The two chains of this study are a phage tail assembly protein from *Brevundimonas*, which may be shown here as a single domain, and a nanobody modelled against it.

Target, phage tail assembly protein: MSDTELQSGDDEAPAFERGVDDNGRAWVKVPLQRPLQRADNKYDHVIVRAPLGSDYQGTSLSAIHQADYNALCVVIPRITEPVIHKQDLQRMPSDDLAMISGEVVAFLYTRAQRRQLGLTE

Starting nanobody: QVQLQESGGGLVQPGGSLRLSCAASGFPFRILNFRWYRQAPGEEREFVAFISNVLDGTNYADSVKGRFTISRDNGKNTLYLQMNSLKPEDTAVYFCVAQLSSRILSWGQGTQVTVSS

Co-folded model of the target and the binder:
């Protein structure tokens, strides 16, 4: 019990539900510290879907791989449910932004690369 | 695998300052989020500070807010913690942590900070 630093589960838990939809498109459910307000609905999470080629139009894979904020503002609205607009990103708490951006970047790696880099599951 | 090496710890008098460094390798530094944690003897590990890979957004534990500043230098692959106005209560082993999204990729081995007269 006194060795909580040796138990990596509190901050390392694989927190996010993931899957593949009927069309083979990967997704991840990202919980939000600050819920997203949409009309009469309040969302305590968003679904982030694997970007398709058209989702990158107007930016580049290299910019996304670098977690460039302007690039993320182009791609994130196209791949999130509910839609996260640029204005939402501008006011988003740093922890939420870090979680979403990390999942977007992770989609750029193949399954083999994710295993090699320790990003699986 | 991400490898993290802390440095800069030591003995300092109350009111003094220290700057911790955490050099990272083995993974693209710019896409990682970083945290500092600390653990005093007989206590649970405690969150200290967070820095995002996007716009360098930060967050701090209430106990250090206004005294500690987390920062990063993507060109040097190095994370920093500037600790000012140090108190005996800040005495602990300080760990850096690298994350991608919610996944912790690595912990540093820790560096000792001792604030004592």
């Amino acid at each position: 019990m006194s060795d909580t630093e040796l138990q990596s589960g509190d901050d390392e838990a694989p927190a996010f539900e993931r899957g593949v939809d009927d069309n083979g498109r990967a997704w991840v459910k990202v919980p939000l510290q600050r819920p997203l307000q949409r009309a009469d609905n309040k969302y305590d999470h968003v679904i982030v879907r694997a970007p398709l080629g058209s989702d990158y139009q107007g930016t580049s894979l290299s910019a996304i791989h670098q977690a460039d904020y302007n690039a993320l503002c182009v791609v994130i609205p196209r791949i999130t449910e509910p839609v996260i607009h640029k204005q939402d990103l501008q006011r988003m708490p740093s922890d939420d932004l870090a979680m979403i951006s990390g999942e977007v970047v992770a989609f750029l790696y193949t399954r083999a690369q994710r295993r090699q880099l320790g990003l699986t599951e | 695998q991400v490898q993290l090496q802390e440095s800069g710890g030591g003995l300092v008098q109350p009111g003094g300052s220290l700057r911790l460094s955490c050099a990272a390798s083995g993974f693209p530094f710019r896409i990682l989020n970083f945290r500092w944690y600390r653990q005093a003897p007989g206590e649970e590990r405690e969150f200290v500070a967070f820095i995002s890979n996007v716009l360098d957004g930060t967050n701090y534990a209430d106990s250090v807010k206004g005294r500690f500043t987390i920062s990063r230098d993507n060109g040097k692959n190095t994370l920093y913690l500037q600790m000012n106005s140090l108190k005996p209560e800040d005495t602990a082993v300080y760990f850096c942590v690298a994350q991608l999204s919610s996944r912790i990729l690595s912990w540093g081995q820790g560096t000792q900070v001792t604030v004592s007269s």

Residues are numbered sequentially along each chain as shown, not by an antibody scheme. Every structure here is modelled, and every statement about binding is a prediction computed from the modelled interface, not a measurement.

The site on the target combines helical surface with flexible chain. The helices present Y69, L72, S94, D95, L97, A98, M99, G102, E103 and V105, a mostly greasy surface with acidic points at D95 and E103. Beside them lie an N-terminal loop containing D10, D11, E12 and F16, and a C-terminal stretch containing L119. In the starting model, the nanobody's CDR2 residues V54 and L55 pack on target Y69, with V54 also reaching L72 and L97, while F50 lies on S94 and D95. In CDR3, L100, R103 and L105 gather around target L119, S102 rests on F16, and S101 reaches M99, G102 and E103. In CDR1, F27 packs on L117 and L119, and I31 on V105.

The first trial makes the substitution S101→D in CDR3. The parent's S101 hydrogen-bonds through its side chain to E103 and to the backbone of M99, and packs against M99, G102 and E103. Here S101→D is predicted to lower binding. The model does not settle the variant into a reliable position, so its new contacts cannot be read. A likely reason is charge: aspartate brings a negative group to a place where serine sits beside the acidic E103. The parent is retained.

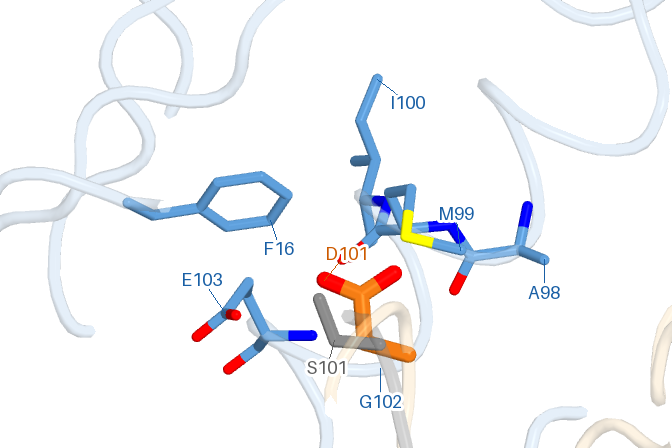
S101→D laid onto the parent's pose, with the old side chain in gray, the new one in orange and target residues, including M99, G102 and E103, in blue. In every panel, a dashed line is a polar contact in that particular model; the text counts only contacts that most of the models share.

The second trial joins I31→P in CDR1 to S101→F in CDR3. I31 packs on target V105, and S101 keeps the polar contacts just described. The affinity annotation for I31→P + S101→F is a predicted decline from the parent. Neither new residue can be placed with confidence. Phenylalanine is much larger than serine and cannot form its side-chain hydrogen bonds, which may explain the loss, though the pair does not separate the two effects. The parent stands.

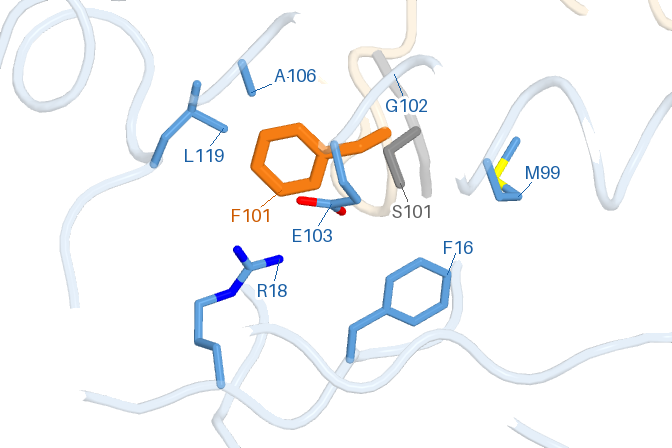
S101→F beside target residues M99, G102, E103 and L119.

The third trial combines I31→N with S102→E. I31 again packs on V105, and S102 packs on F16 in the target's N-terminal loop. I31→N + S102→E, applied to this binder, yields a looser predicted binder of the target. The model gives no trustworthy contacts for either new side chain. Both substitutions put more polar groups against greasy neighbors, a plausible cause, but neither can be blamed alone. The parent is unchanged.

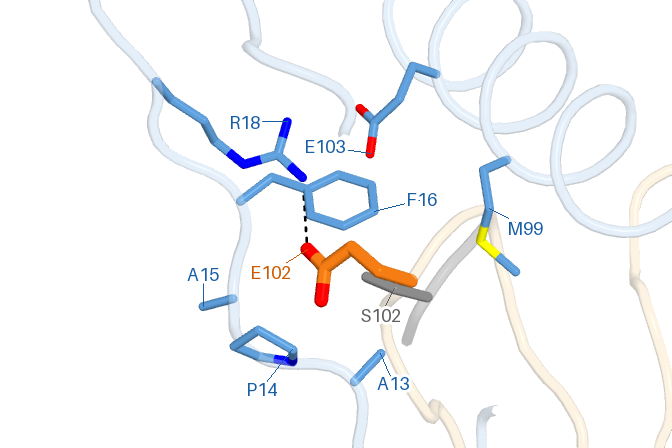
S102→E near target residues F16, R18, M99 and E103.

The fourth trial pairs N59→F in CDR2 with S101→H in CDR3. N59 makes only marginal contact with target D95, whereas S101 holds M99, G102 and E103. With N59→F + S101→H introduced, the predicted verdict for binding is impairment. The placement of both residues is uncertain. Histidine is bulkier than serine and may not fit where S101 sits, but the accompanying change at 59 leaves this open. The same parent goes forward.

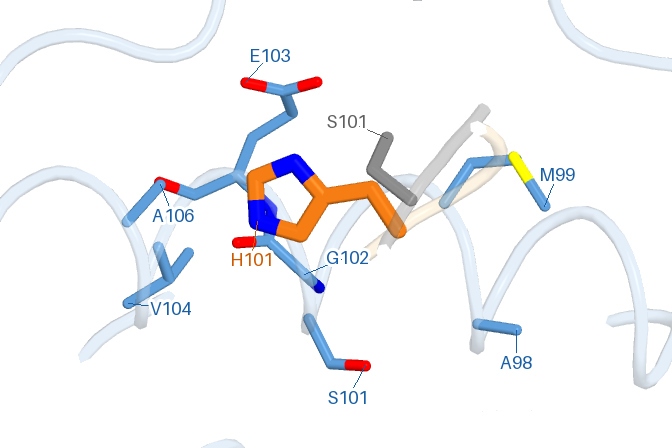
S101→H laid onto the parent's pose, near target residues M99, G102 and E103.

The fifth trial makes the substitution L105→K, late in CDR3. L105 packs on target L119. With L105→K, the binder appears, by prediction, to bind the target far more tightly. K105 itself shows no steady contact, and the whole pose shifts: F50 gains A98, Q99 gains M99, and L100 exchanges L119 for V105, while I31 loses V105 and S101 loses its hydrogen bond to the M99 backbone. The contacts do not fully explain so large a gain; attraction between lysine's positive charge and the acidic N-terminal loop is one possibility. L105→K is carried forward in the new parent.

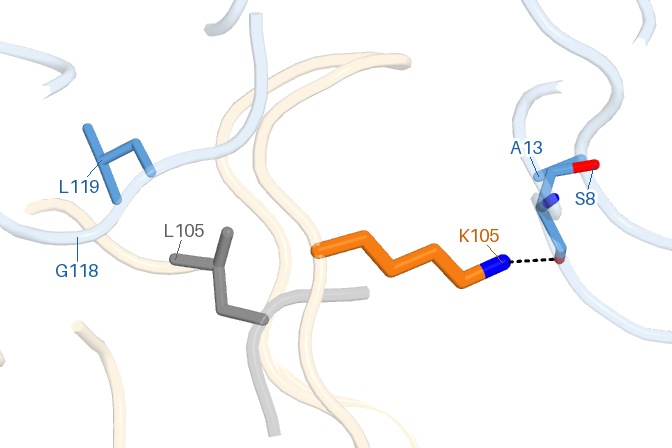
L105→K near target residues S8, A13, G118 and L119.

The sixth trial brings together S52→M, S102→T and I104→R. In this parent S52 lies at the margin of A98; S102 packs on A15 and F16 and hydrogen-bonds to R18 and E103; I104 packs on L119. The combination S52→M + S102→T + I104→R is predicted to hurt binding badly. No reliable placement emerges for the three new residues. Setting a charged arginine where isoleucine meets greasy L119 is a likely contributor, although the group does not isolate it. The parent remains the L105→K design.

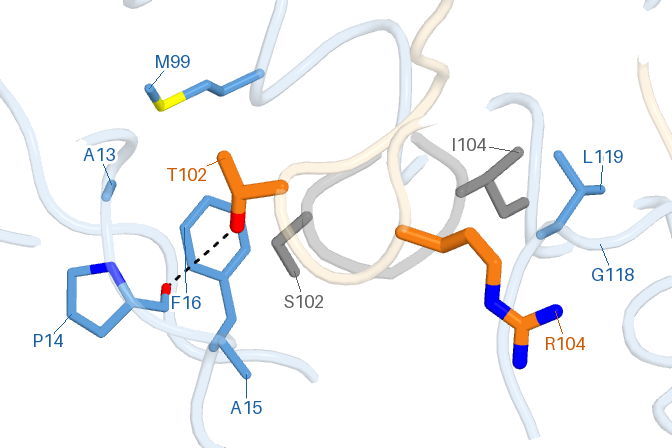
S102→T and I104→R near target residues A15, F16, M99 and L119.

The seventh trial returns to I31→P, now alone. I31 packs on target H65 and Y109 in this parent. Here I31→P is predicted to keep binding about steady. P31 makes only light contact with H65 and V105, but N33 gains a side-chain hydrogen bond to the backbone of A98, Y37 gains one to the backbone of G9, and N53 packs on A67. These gains may offset the smaller side chain's lost contacts. The substitution is not carried forward.

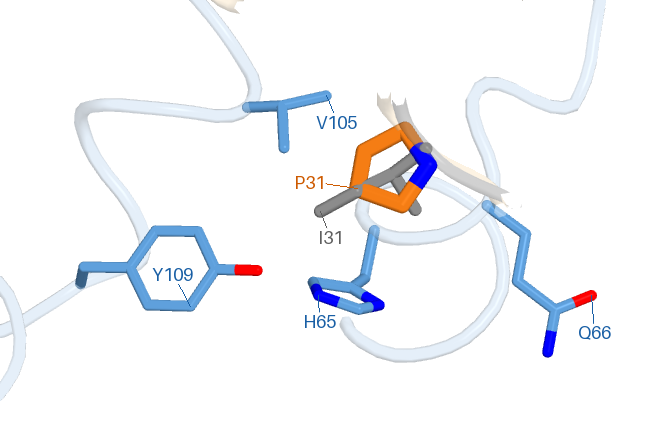
I31→P near target residues H65, Q66, V105 and Y109.

The eighth trial alters CDR2 with F50→L, V54→I and G57→D. F50 packs on S94, D95 and A98; V54 on Y69, L72 and L97; G57 only grazes S94. The affinity annotation for F50→L + V54→I + G57→D is a predicted decline from the parent. L50 keeps S94 and D95 but loses A98. I54 gives up L72 while touching A67 and target S101, and D57 hydrogen-bonds to S94. The loss of the broad aromatic ring at 50 may matter more than these additions, but the trial cannot assign the cause. The parent stays.

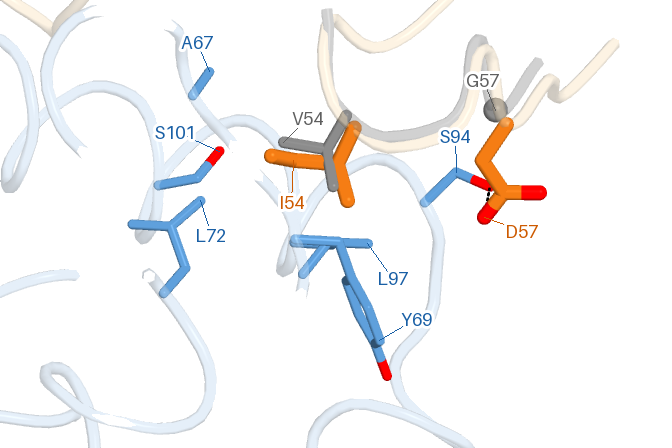
V54→I and G57→D near target residues Y69, L72, S94 and L97.

The ninth trial joins V54→I, S102→I and I104→Q. V54 packs on Y69, L72 and L97, S102 bonds with R18 and E103, and I104 covers L119. V54→I + S102→I + I104→Q yields a much looser predicted binder of the target. The new side chains have no dependable positions. Isoleucine at 102 cannot supply serine's side-chain hydrogen bonds, a probable cost, though two other changes accompany it. The parent is kept.

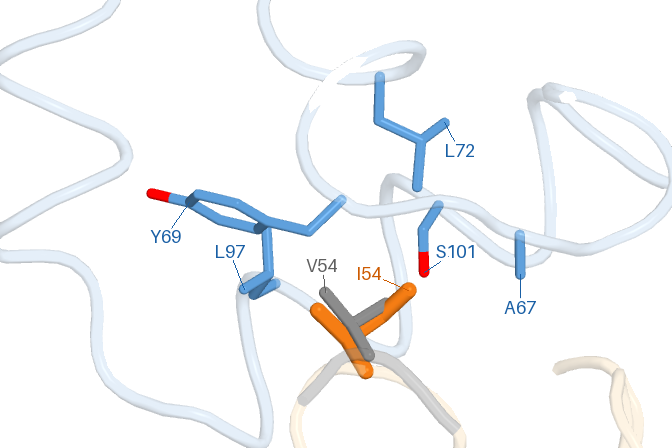
V54→I near target residues A67, Y69, L72 and L97.

The tenth trial combines N53→M, L55→W and S102→N. N53 scarcely reaches A67 and target S101, L55 packs on Y69, and S102 has its polar contacts with R18 and E103. If N53→M + L55→W + S102→N is introduced, the predicted verdict is severe impairment. M53 now packs on A67, S101, G102 and V105 of the target, and W55 still meets Y69. N102 packs on F16 and bonds to the backbone of P14, but its contacts with R18 and E103 disappear as the pose shifts. That loss may outweigh the added greasy contact. The parent is unaltered.

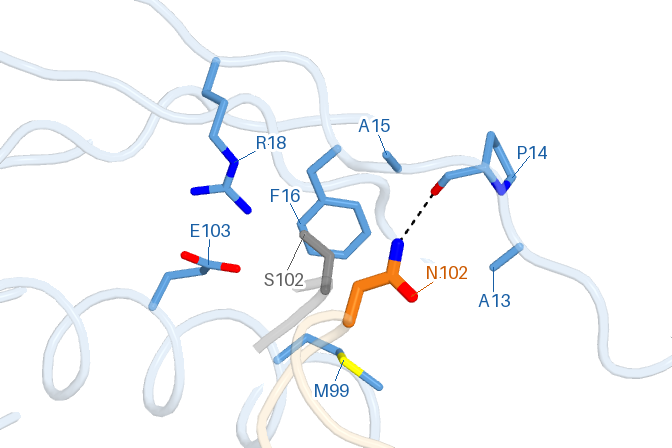
S102→N near target residues P14, F16, R18 and E103.

The eleventh trial makes L55→G, D56→G and K105→P together. L55 packs on target Y69, while D56 and K105 have no steady contacts. With L55→G + D56→G + K105→P, the binder appears, by prediction, to bind far less tightly. The model leaves all three replacements poorly defined. Glycine removes the side chain that covers Y69, and proline removes lysine's charge; either could contribute, and the trial does not distinguish them. The parent continues.

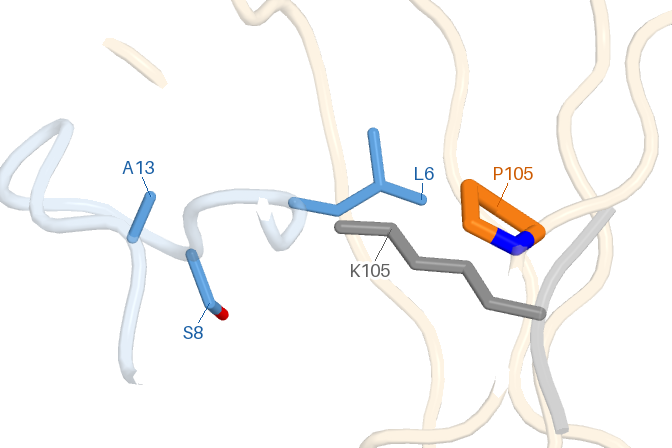
K105→P near target residues L6, S8 and A13.

The twelfth trial joins G57→S, Q99→R and L100→Q. G57 lies lightly against S94, Q99 packs on M99, and L100 packs on G102, V105 and A106. The set G57→S + Q99→R + L100→Q is predicted to hurt binding severely. S57 hydrogen-bonds to S94, R99 retains M99, and Q100 bonds to the backbone of G102 but loses its packing on V105 and A106. R103 also forms a salt bridge with E103. Replacing greasy leucine with polar glutamine is the likeliest weakness, though not an isolated one. The parent persists.

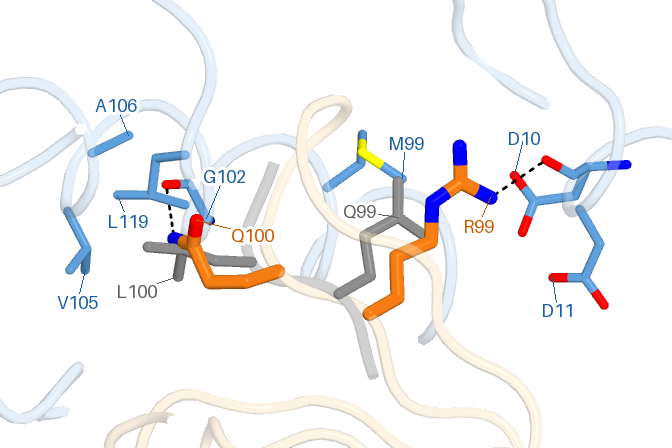
Q99→R and L100→Q near target residues D10, M99, G102, V105 and A106.

The thirteenth trial pairs Q99→R with I104→L. Q99 packs on M99 and I104 on L119. Here Q99→R + I104→L is predicted to keep binding about steady. R99 still packs on M99 and adds a side-chain hydrogen bond to the backbone of D10; L104 covers G118 and L119. Leucine preserves the greasy character of isoleucine, consistent with the small net effect. The parent does not change.

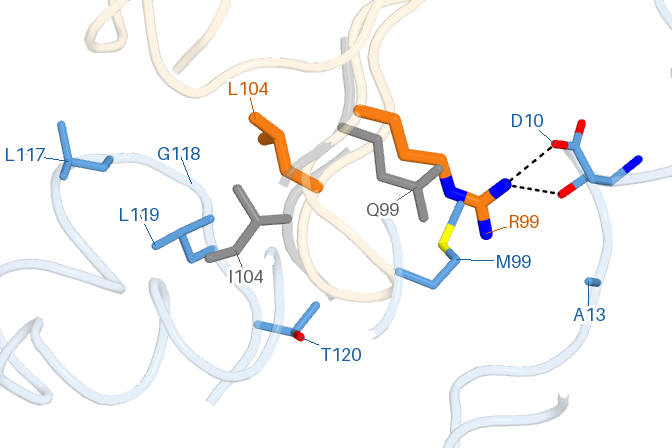
Q99→R and I104→L near target residues D10, M99, G118 and L119.

The fourteenth trial adds N33→D to that pair, giving N33→D + Q99→R + I104→L on the same parent. N33 barely meets A98, while Q99 and I104 pack on M99 and L119. The affinity annotation is a predicted improvement over the parent. D33 packs on A98, R99 forms a salt bridge with D95, and L104 retains L119; the pose also shifts, bringing I31 onto Q66 and V105. Comparison with the preceding trial points to N33→D as the decisive addition, but its own contacts do not clearly explain why. All three substitutions enter the new parent.

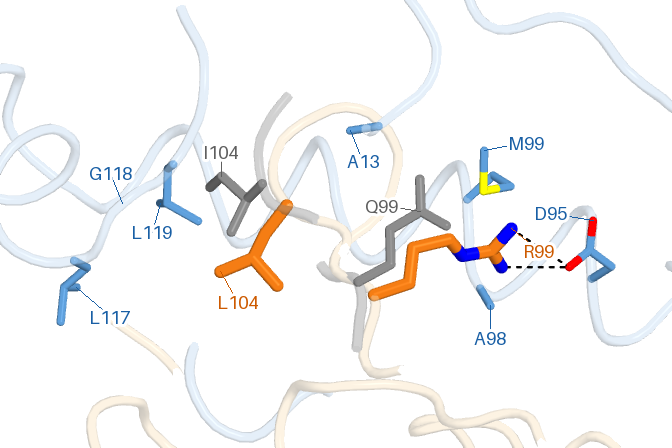
Q99→R and I104→L near target residues D95, M99, G118 and L119.

The fifteenth trial brings in L55→G, G57→Q and L100→P. L55 packs on Y69, G57 touches S94 lightly, and L100 packs on G102 and L119. L55→G + G57→Q + L100→P yields a much looser predicted binder of the target. None of the new residues is placed reliably. Two leucines that cover target surface are lost at once, a reasonable explanation that still leaves their shares unknown. The parent is retained.

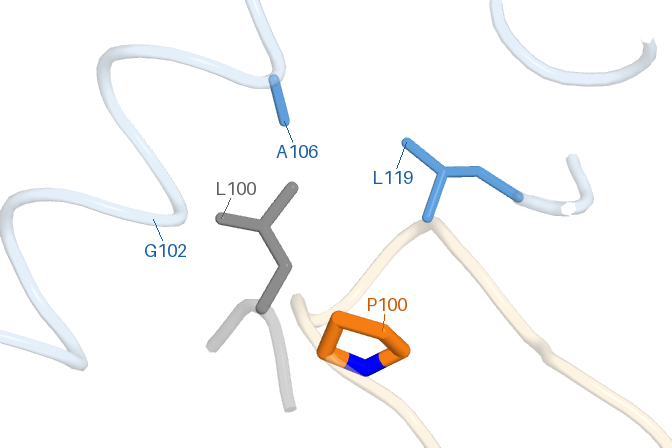
L100→P near target residues G102, A106 and L119.

The sixteenth trial combines R103→T with L104→F. R103 forms a salt bridge with target E103, packs on R18, A106 and L119, and hydrogen-bonds through its backbone to T120; L104 packs on L119. If R103→T + L104→F is introduced, the predicted verdict is impairment. T103 keeps a backbone hydrogen bond to T120 but loses the salt bridge, while F104 remains on L119. R35 gains a salt bridge with D11 as the pose shifts. Loss of the positive charge at 103 is the likely cost, with the effect of F104 unresolved. The parent holds.

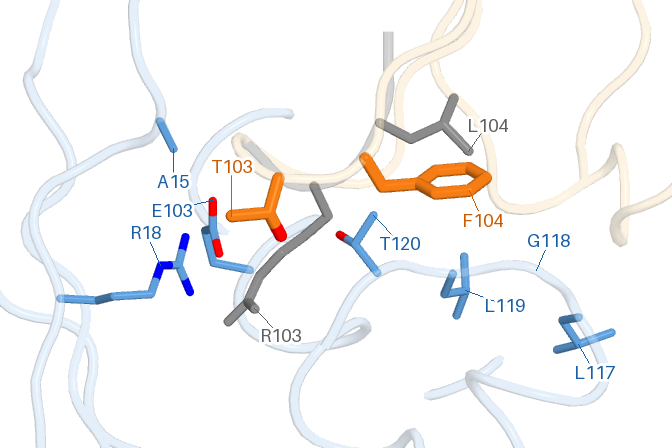
R103→T and L104→F near target residues R18, E103, L119 and T120.

The seventeenth trial joins I31→P with F50→Y. I31 packs on Q66, V105 and Y109, and F50 on S94 and D95. With I31→P + F50→Y, the binder appears, by prediction, to bind the target more tightly. P31 keeps V105, and Y50 touches S94, D95 and A98 only lightly. Elsewhere, F27 gains Y109, P28 gains H65, and Q1 gains a backbone hydrogen bond with L117. Tyrosine keeps an aromatic ring while adding a polar group near S94 and D95, which may help, but the contacts do not settle the cause. Both substitutions are carried into the new parent.

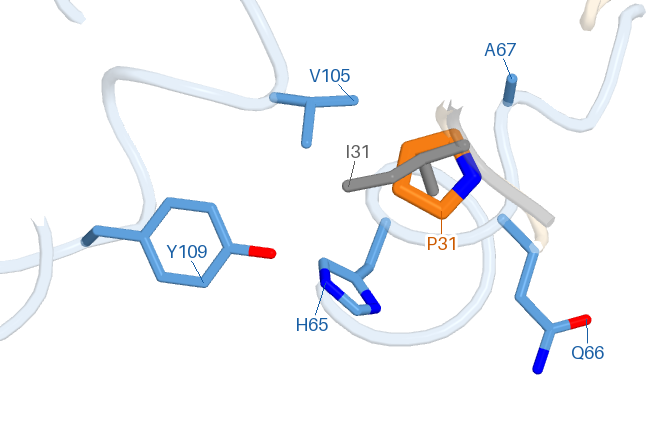
I31→P near target residues H65, Q66, V105 and Y109.

This last parent is the best design overall, with a large predicted improvement over the starting nanobody. It carries I31→P, N33→D, F50→Y, Q99→R, I104→L and L105→K.

Final nanobody: QVQLQESGGGLVQPGGSLRLSCAASGFPFRPLDFRWYRQAPGEEREFVAYISNVLDGTNYADSVKGRFTISRDNGKNTLYLQMNSLKPEDTAVYFCVARLSSRLKSWGQGTQVTVSS

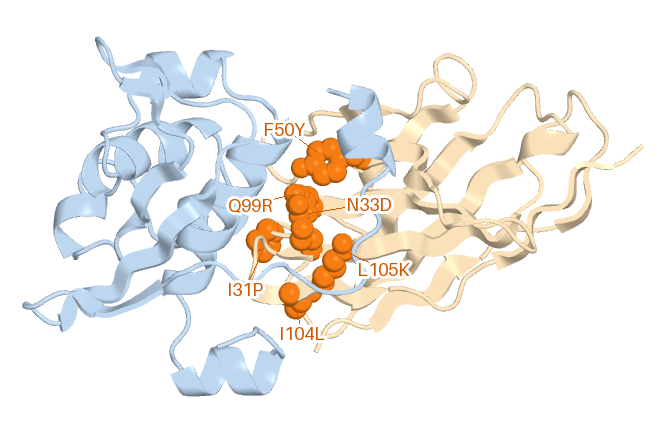
The whole final complex, with the target in pale blue, the binder in pale orange and the side chains that differ from the start as orange spheres.

In the final model, K105 has settled against the acidic loop, hydrogen-bonding to the backbone of D10 and packing on E12 and A13. R99 pairs with D95, and R103 with E103.

For this target, the predictions favor a binder that combines greasy cover with well-placed positive charge. V54 and L55 should stay greasy to cover Y69; the groups that change them all decline, though none isolates either position. L100 likewise appears to need a greasy side chain, since glutamine and proline both occur in strongly declining groups. At 104, leucine is accepted over L119, whereas arginine and glutamine appear only in losing combinations.

Small, polar serines are favored at 101 and 102. Aspartate at 101 is unfavorable on its own, and every other replacement at either position belongs to a declining group. Positive charge suits 105, the clearest single gain, and probably 103, facing E103. Arginine at 99 is compatible with a good interface but is not shown to improve it alone. Aspartate at 33 is favored alongside R99 and L104, for reasons the contacts leave unclear. Position 31 tolerates proline, and an aromatic residue at 50 seems preferable to leucine, with tyrosine promising but not isolated. The main things to avoid are bulk or negative charge at 101, lost greasy cover at 55 and 100, and polar replacements at 104.